User: The target is acylphosphatase from a Lentisphaerota bacterium, with this sequence: MSPKNNVRREVYFSGQVQGVGFRYTVMRLAANREVTGFVRNLPDGRVQMIAEGASGEIDRLLDGIRDAMGGYVQDEETTEASATGEFLTFGVR

The starting nanobody, numbered sequentially along its chain, is: QVQLQESGGGLVQSGGSLRLSCAASRNISDFLIMGWYRQAPGNQRELVASINLSGFTRYVDSVKGRFTISRDIAENTVYLQMNSLNPEDTAVYYCKGTALEGGEIEDYWGKGTQVTVSS

Predicted structure:
Amino acid sequence: MSPKNNVRREVYFSGQVQGVGFRYTVMRLAANREVTGFVRNLPDGRVQMIAEGASGEIDRLLDGIRDAMGGYVQDEETTEASATGEFLTFGVR
Amino acid sequence: QVQLQESGGGLVQSGGSLRLSCAASRNISDFLIMGWYRQAPGNQRELVASINLSGFTRYVDSVKGRFTISRDIAENTVYLQMNSLNPEDTAVYYCKGTALEGGEIEDYWGKGTQVTVSS
């Protein structure tokens, strides 16, 4: 199967997710995966992650985030689309 | 203090090949991502290729199929194999590593190595 079946997931984390090292935990976990994109704090107190890659790689990234930081998260909201290919790295914004 | 030292640059004819090395003074597994950047005179420094902890690689379109980034964790070295070079590849090439230091993102840069491709 071609890597061209990559997806884009926009994930919004709600809860006590800012000021607790959440974004840097996400970046560290993503650095061990075949994913690109970014994570950032939003003005409304949520954290936004945009991740592109194979669905299974993003699933494993999300599992890692839940294992590491799930105690801070009250809700996850996810939308999915085809990957854009626009990212060359995974970063914190 | 973290040091990155590039080597392998030089003068090469169009169509030729070069292999750049970036030796790190610390375990390269400490970097969340490493990459090669290049800067031609009058231009901004731009990403050429990157590799993360899992070995996942990405390339700017202009070098896909010609350049390969790789690493040797035991030797603490990242490589850029450059094939089918053309004059537009002429630039100073820099190695970069990005790490988390005390909860902050820190970027480390090498001094650069000149690559000159003659027609």
């Amino acid at each position: 199967m071609s890597p061209k079946n990559n997806v884009r997931r926009e994930v919004y984390f709600s809860g006590q997710v800012q000021g607790v090292g959440f974004r840097y935990t996400v970046m560290r976990l993503a650095a061990n995966r075949e994913v690109t994109g970014f994570v950032r704090n939003l003005p409304d107190g949520r954290v936004q992650m945009i991740a592109e890659g194979a669905s299974g790689e993003i699933d494993r990234l999300l599992d890692g985030i839940r294992d590491a930081m799930g105690g801070y998260v009250q809700d996850e909201e996810t939308t999915e689309a085809s990957a854009t290919g626009e990212f060359l790295t995974f970063g914190v914004r | 203090q973290v040091q990155l030292q590039e080597s392998g640059g030089g003068l090469v004819q169009s169509g030729g090949s070069l292999r750049l090395s970036c030796a790190a003074s610390r375990n390269i597994s400490d970097f969340l991502i490493m990459g090669w950047y290049r800067q031609a005179p009058g231009n901004q420094r731009e990403l050429v290729a990157s590799i993360n902890l899992s070995g996942f690689t990405r390339y700017v379109d202009s070098v896909k199929g010609r350049f390969t980034i790789s690493r040797d964790i035991a030797e603490n070295t990242v490589y850029l194999q450059m094939n089918s070079l053309n004059p537009e590849d002429t630039a100073v090439y820099y190695c970069k590593g990005t790490a988390l230091e005390g909860g902050e993102i820190e970027d480390y840069w090498g001094k650069g190595t000149q690559v000159t491709v003659s027609s």

All structures and outcomes here are computed predictions, and none has been checked by experiment.

What does S54→F do? In the nanobody's CDR2, S54 rests against target N32 and makes a backbone-to-backbone hydrogen bond with target A31.

Expert: The calculation strongly disfavors it, and no reliable complex emerges. A phenyl ring may be too bulky where the two backbones come so close.

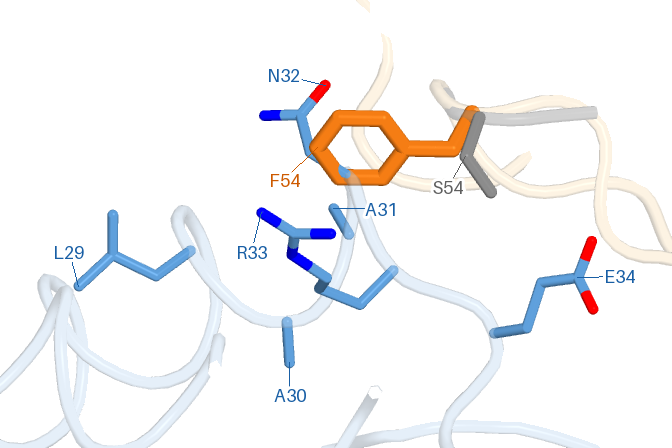
S54→F overlaid on the earlier pose near target A31 and N32, with the old side chain gray, the new one orange and the target blue. In every panel, a dashed line is a polar contact in that particular model; the text counts only contacts that most of the models share.

User: And S50→L? This CDR2 serine hydrogen-bonds to the backbone of target L88.

Expert: It scores far below the starting design, with the nanobody's placement left uncertain. Leucine has no hydroxyl to make that bond, and its extra bulk may crowd the target loop.

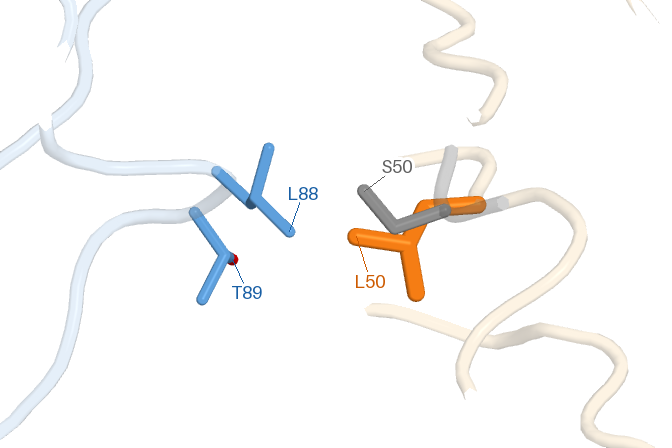
S50→L beside target L88 and T89.

User: What about S54→A, at the serine next to target A31 and N32?

Expert: The score is essentially unchanged, so the starting design remains the running best. Alanine keeps both the backbone bond to A31 and the contact with N32, which suggests the serine hydroxyl is dispensable.

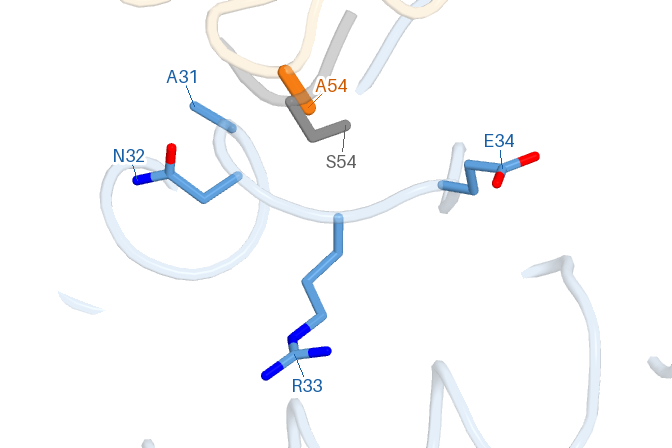
S54→A near target A31 and N32.

User: How does I33→V + Y59→F fare? I33 in CDR1 leans on target T89, while Y59 in CDR2 only grazes target L88.

Expert: This variant scores level with the running best and is not kept. Valine, one carbon shorter, only brushes T89, and phenylalanine stays as marginal to L88 as tyrosine was. Neither the lost carbon nor the lost hydroxyl seems essential.

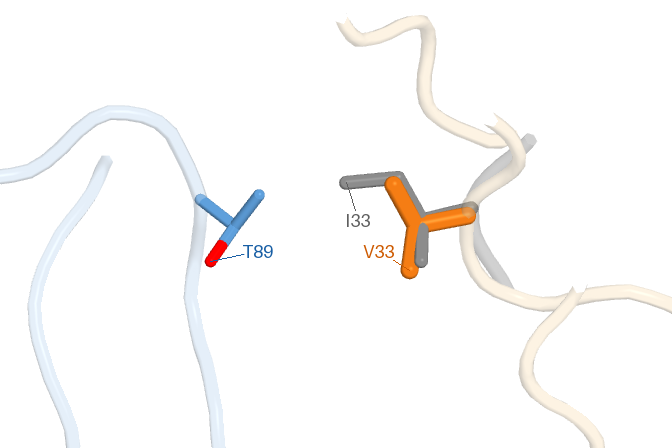
I33→V beside target T89.

User: What happens with L100→R + G103→A in CDR3? L100 lies against target Y24, which G103 hardly reaches.

Expert: The pair is heavily disfavored, and the model finds no convincing way to dock it. Arginine puts a positive charge on a helix that already carries target R28, while alanine restricts the loop's backbone. Either could be responsible.

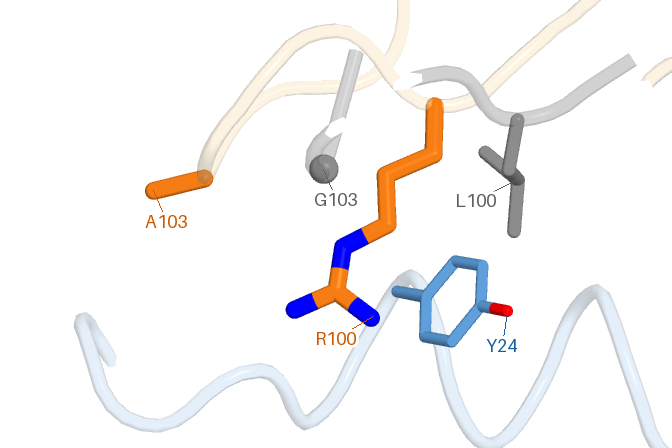
L100→R + G103→A near target Y24.

User: L32 in CDR1 nestles among target M27, R28 and A31. How does L32→I compare?

Expert: It falls far below the running best, with no dependable binding mode. Isoleucine is the same size as leucine and similarly hydrophobic, but branches closer to the backbone. The fit against this helix probably depends on shape.

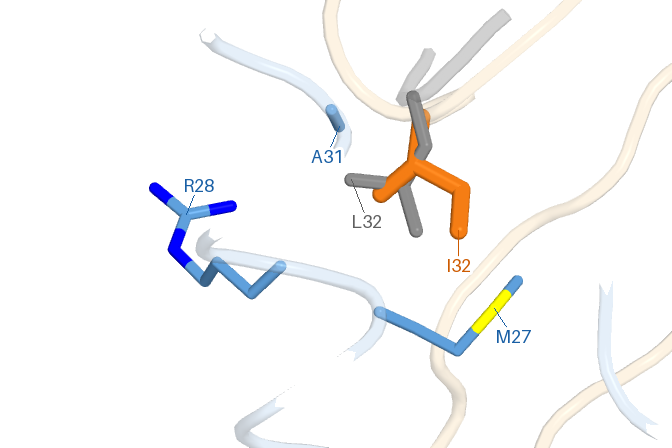
L32→I beside target M27, R28 and A31.

User: And Y59→L, at the tyrosine that just skims target L88?

Expert: The calculation disfavors it by a wide margin and cannot settle on a complex. So faint a contact does not explain that. Since phenylalanine was tolerated in the earlier pair, an aromatic ring here may support the nanobody's own structure.

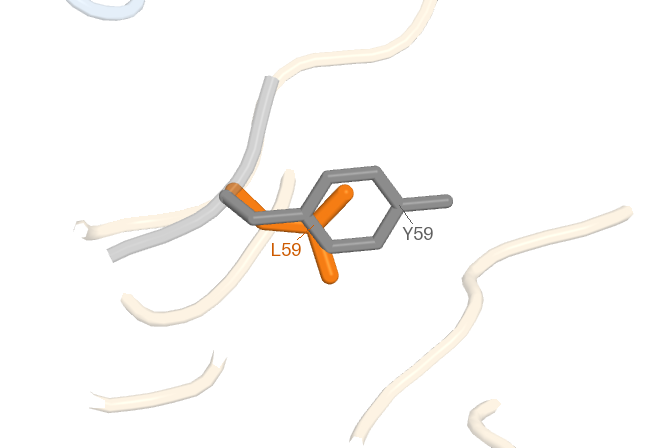
Y59→L, with no target residue close enough to be drawn.

User: What about G103→N alone? The glycine has only that glancing contact with target Y24.

Expert: This is favored by the calculation and becomes the running best. Asparagine also only grazes Y24, so the contacts offer no clear explanation, though it may steady CDR3. Position 103 evidently accepts a side chain, which shifts suspicion toward arginine in the earlier pair without settling the matter.

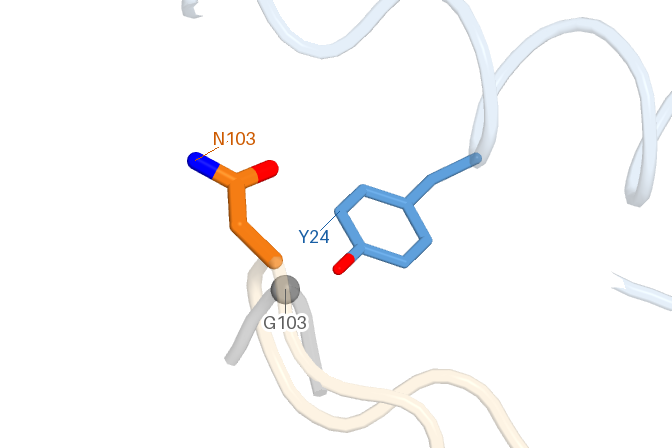
G103→N near target Y24.

User: With N103 in place, what does S54→E do to the serine that meets target A31 and N32?

Expert: The variant scores far lower, and its docking is unresolved. Glutamate brings a negative charge near target E34, but uncharged phenylalanine also fared badly, so size is the simpler explanation.

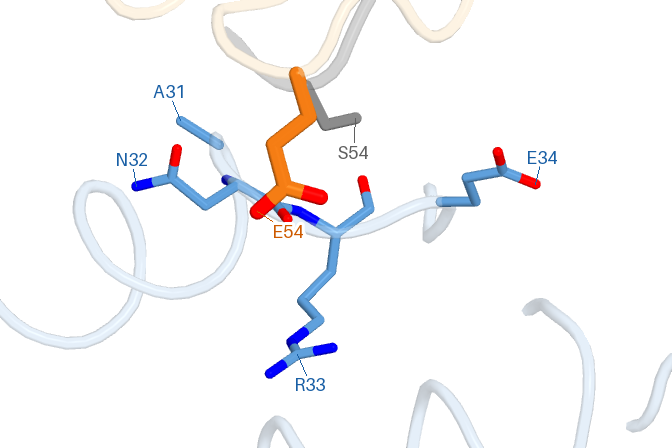
S54→E overlaid on the earlier pose near target A31, N32 and E34.

User: F56 in CDR2 lies along target E34 and V35. How does F56→E fare?

Expert: It is sharply disfavored, yielding no trustworthy complex. The substitution removes a broad, flat packing surface and sets a carboxylate beside the acidic E34, and both changes could hurt.

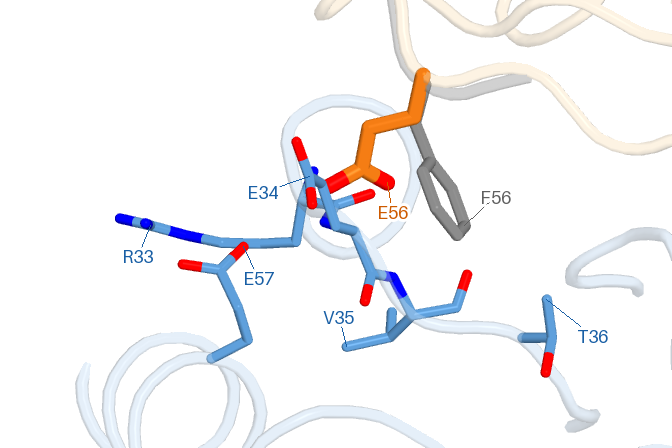
F56→E overlaid on the earlier pose near target E34, V35 and T36.

User: What about R58→W? This CDR2 arginine contacts target T36 and L88 and hydrogen-bonds to the backbone of target F87.

Expert: Tryptophan scores far below the running best, and the model cannot place the nanobody with confidence. A wide, rigid ring probably fits poorly where a slender, flexible chain ran past T36 and L88. The positive charge is also gone.

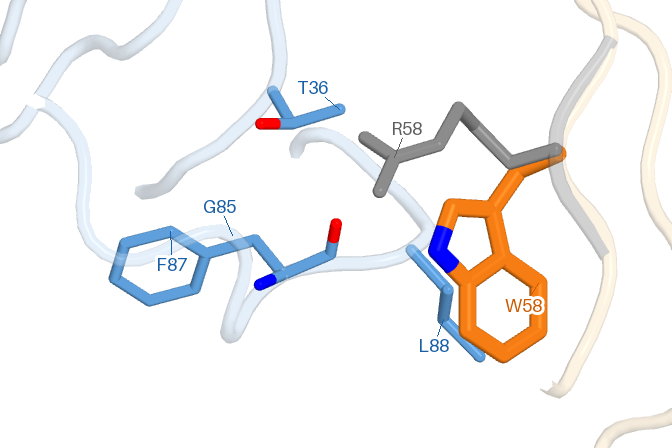
R58→W overlaid on the earlier pose near target T36, F87 and L88.

User: N52 in CDR2 sits against target A31 and hydrogen-bonds to the backbones of target A31 and R33. What does N52→S do?

Expert: The calculation strongly disfavors it, leaving no well-defined interface. Serine is polar too, but its shorter side chain probably cannot bridge two backbone sites as the asparagine amide does.

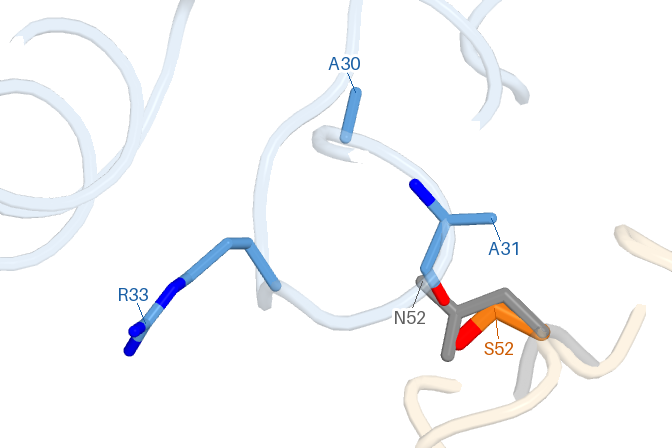
N52→S overlaid on the earlier pose near target A30, A31 and R33.

User: How about S54→G + R58→K? The serine touches target A31 and N32, and the arginine reaches target T36, F87 and L88.

Expert: Together they score above the running best, and both are carried forward. G54 keeps the backbone bond to A31 but gives up N32. K58 still lies against T36 and L88, without the bond to F87. Meanwhile, the nanobody's F56 gains contacts with target N32 and R33. Glycine may let that ring settle closer, but neither substitution can be credited separately.

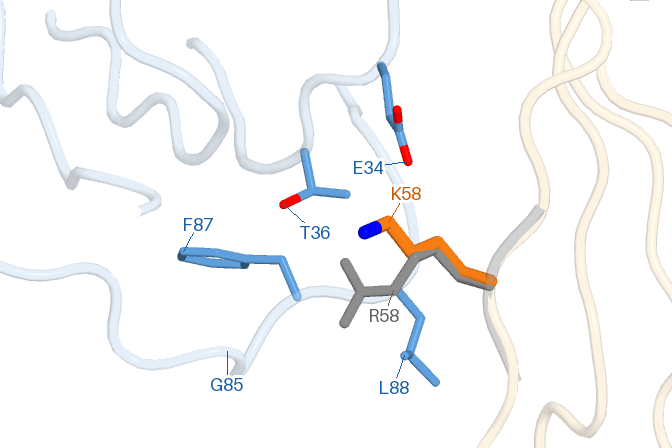
R58→K near target T36, F87 and L88.

User: What does L100→I do to the leucine resting on target Y24?

Expert: It makes no real difference to the score, so leucine stays. Isoleucine touches both Y24 and target R28, while the nanobody's I105 loses target M27. The gain and loss may cancel, and this position seems less particular about shape than position 32.

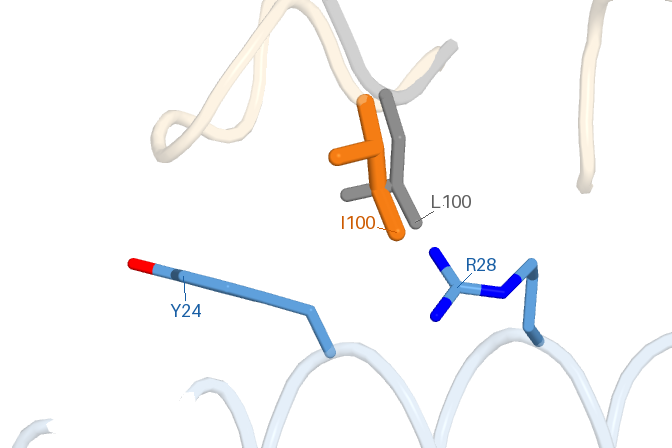
L100→I beside target Y24 and R28.

User: And G54→D + F56→V? G54 has its backbone bond to target A31, and F56 now spans target N32, R33 and E34.

Expert: The variant lands far below the running best, without a credible docked arrangement. Aspartate adds bulk and charge at a seemingly tight spot, and valine covers much less surface than the ring. Their effects cannot be separated here.

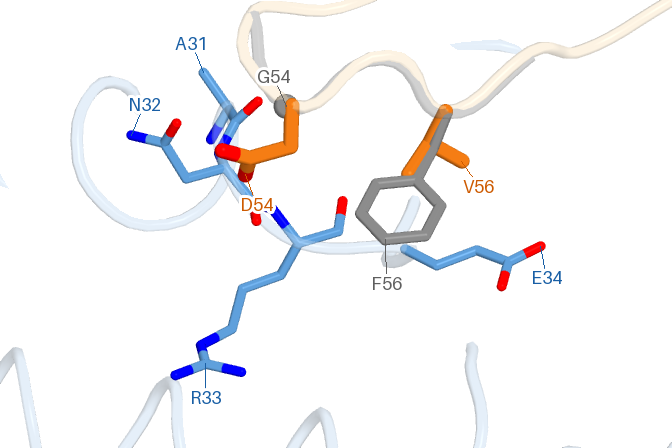
G54→D + F56→V overlaid on the earlier pose near target A31, N32, R33 and E34.

User: What about G54→N alone, at that same backbone contact with target A31?

Expert: It is heavily disfavored, and the predicted complex becomes unreliable. Asparagine is neutral and only moderately sized, which strengthens the inference that position 54 has room for little more than serine.

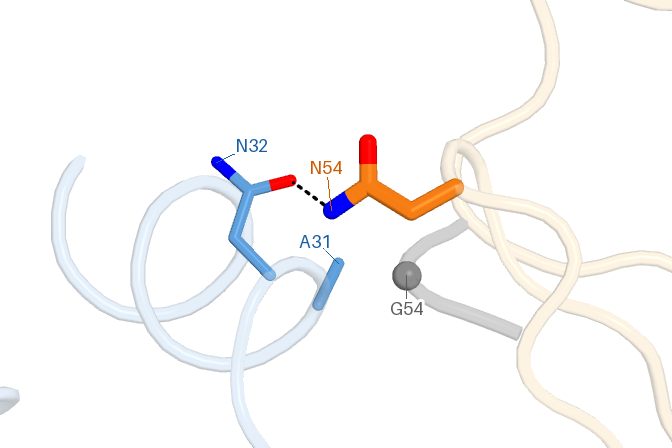
G54→N near target A31 and N32.

User: E106 in CDR3 makes no consistent contact with the target. How does E106→Y fare?

Expert: The calculation favors it, making it the new running best. Tyrosine has no stable target contact either, but its neighbors shift. The nanobody's L100 gains target M27 and R28, and G102 forms a backbone hydrogen bond to R28, while I105 loses M27. The benefit is probably indirect, through a change in how CDR3 meets the helix.

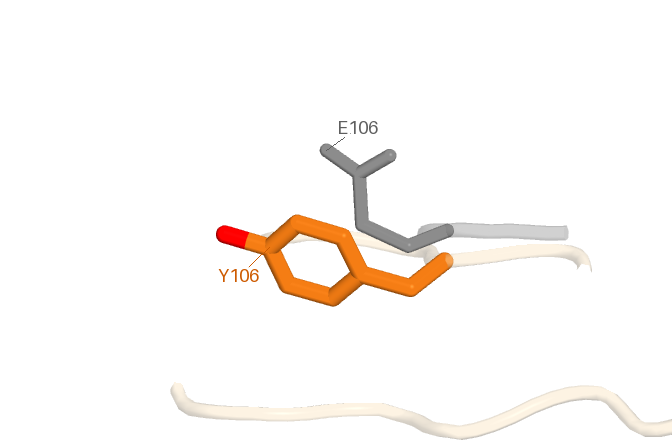
E106→Y, with no target residue near enough to be shown.

User: What happens with F56→T, at the ring covering target N32, R33 and E34?

Expert: It scores far below the running best, and no clear binding mode remains. Threonine is uncharged, so repulsion cannot account for every setback here. The common thread with glutamate and valine is loss of the aromatic ring.

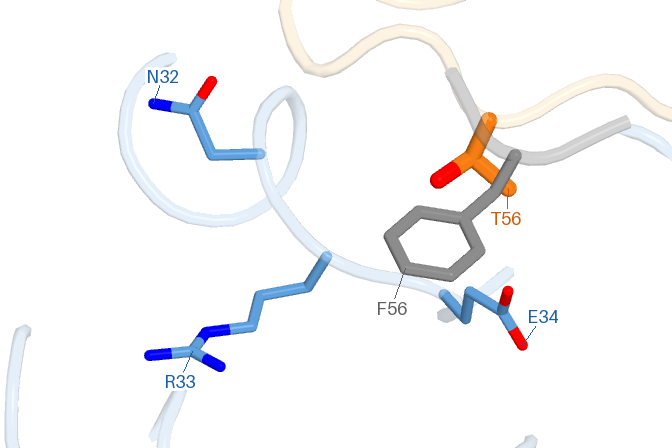
F56→T beside target N32, R33 and E34.

User: Which design comes out on top, and what does this target want from a binder?

Expert: The overall best carries S54→G + R58→K + G103→N + E106→Y. It scores far above the starting design and has a confidently predicted interface. Its sequence is: QVQLQESGGGLVQSGGSLRLSCAASRNISDFLIMGWYRQAPGNQRELVASINLGGFTKYVDSVKGRFTISRDIAENTVYLQMNSLNPEDTAVYYCKGTALEGNEIYDYWGKGTQVTVSS

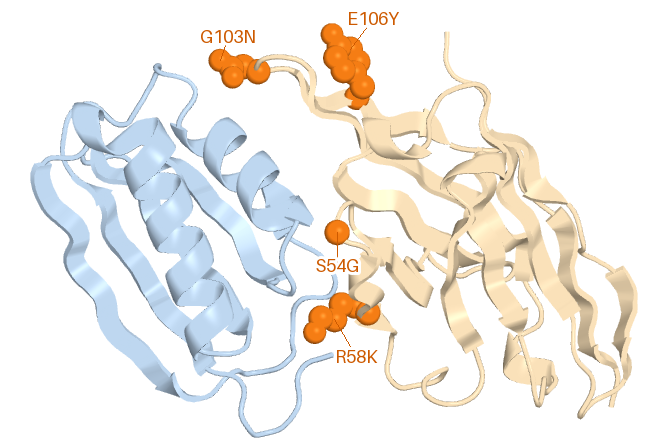
The final complex, with the target pale blue, the nanobody pale orange and the side chains that differ from the start as orange spheres.

The predictions favor hydrophobic cover for the target helix bearing Y24, M27, R28 and A31. On the nanobody, that means leucine at 32 and leucine or isoleucine at 100, with N103 and I105 also resting on Y24 in the final model. Tyrosine is preferred to glutamate at 106, apparently for its effect on the loop.

Where that helix ends, the predictions favor close backbone recognition by CDR2. The nanobody's N52 bonds to target A31 and R33, and the backbones of L53 and G54 bond to A31. Position 54 suits glycine, alanine or serine, and the ring of F56 covers target N32 through E34.

Around target L88, the favored nanobody keeps a small hydrogen-bonding serine at 50, a long, flexible, basic side chain at 58 and an aromatic ring at 59. Its framework L47 adds contact with L88, and I33 meets target T89.

The calculations argue against anything larger than serine at 54, giving up the ring at 56 or 59, leucine at 50 and tryptophan at 58. Arginine at 100 is suspect, though it appeared only in a pair. Even the modest-looking L32→I and N52→S are strongly disfavored, so shape and reach appear to matter as much as chemical class.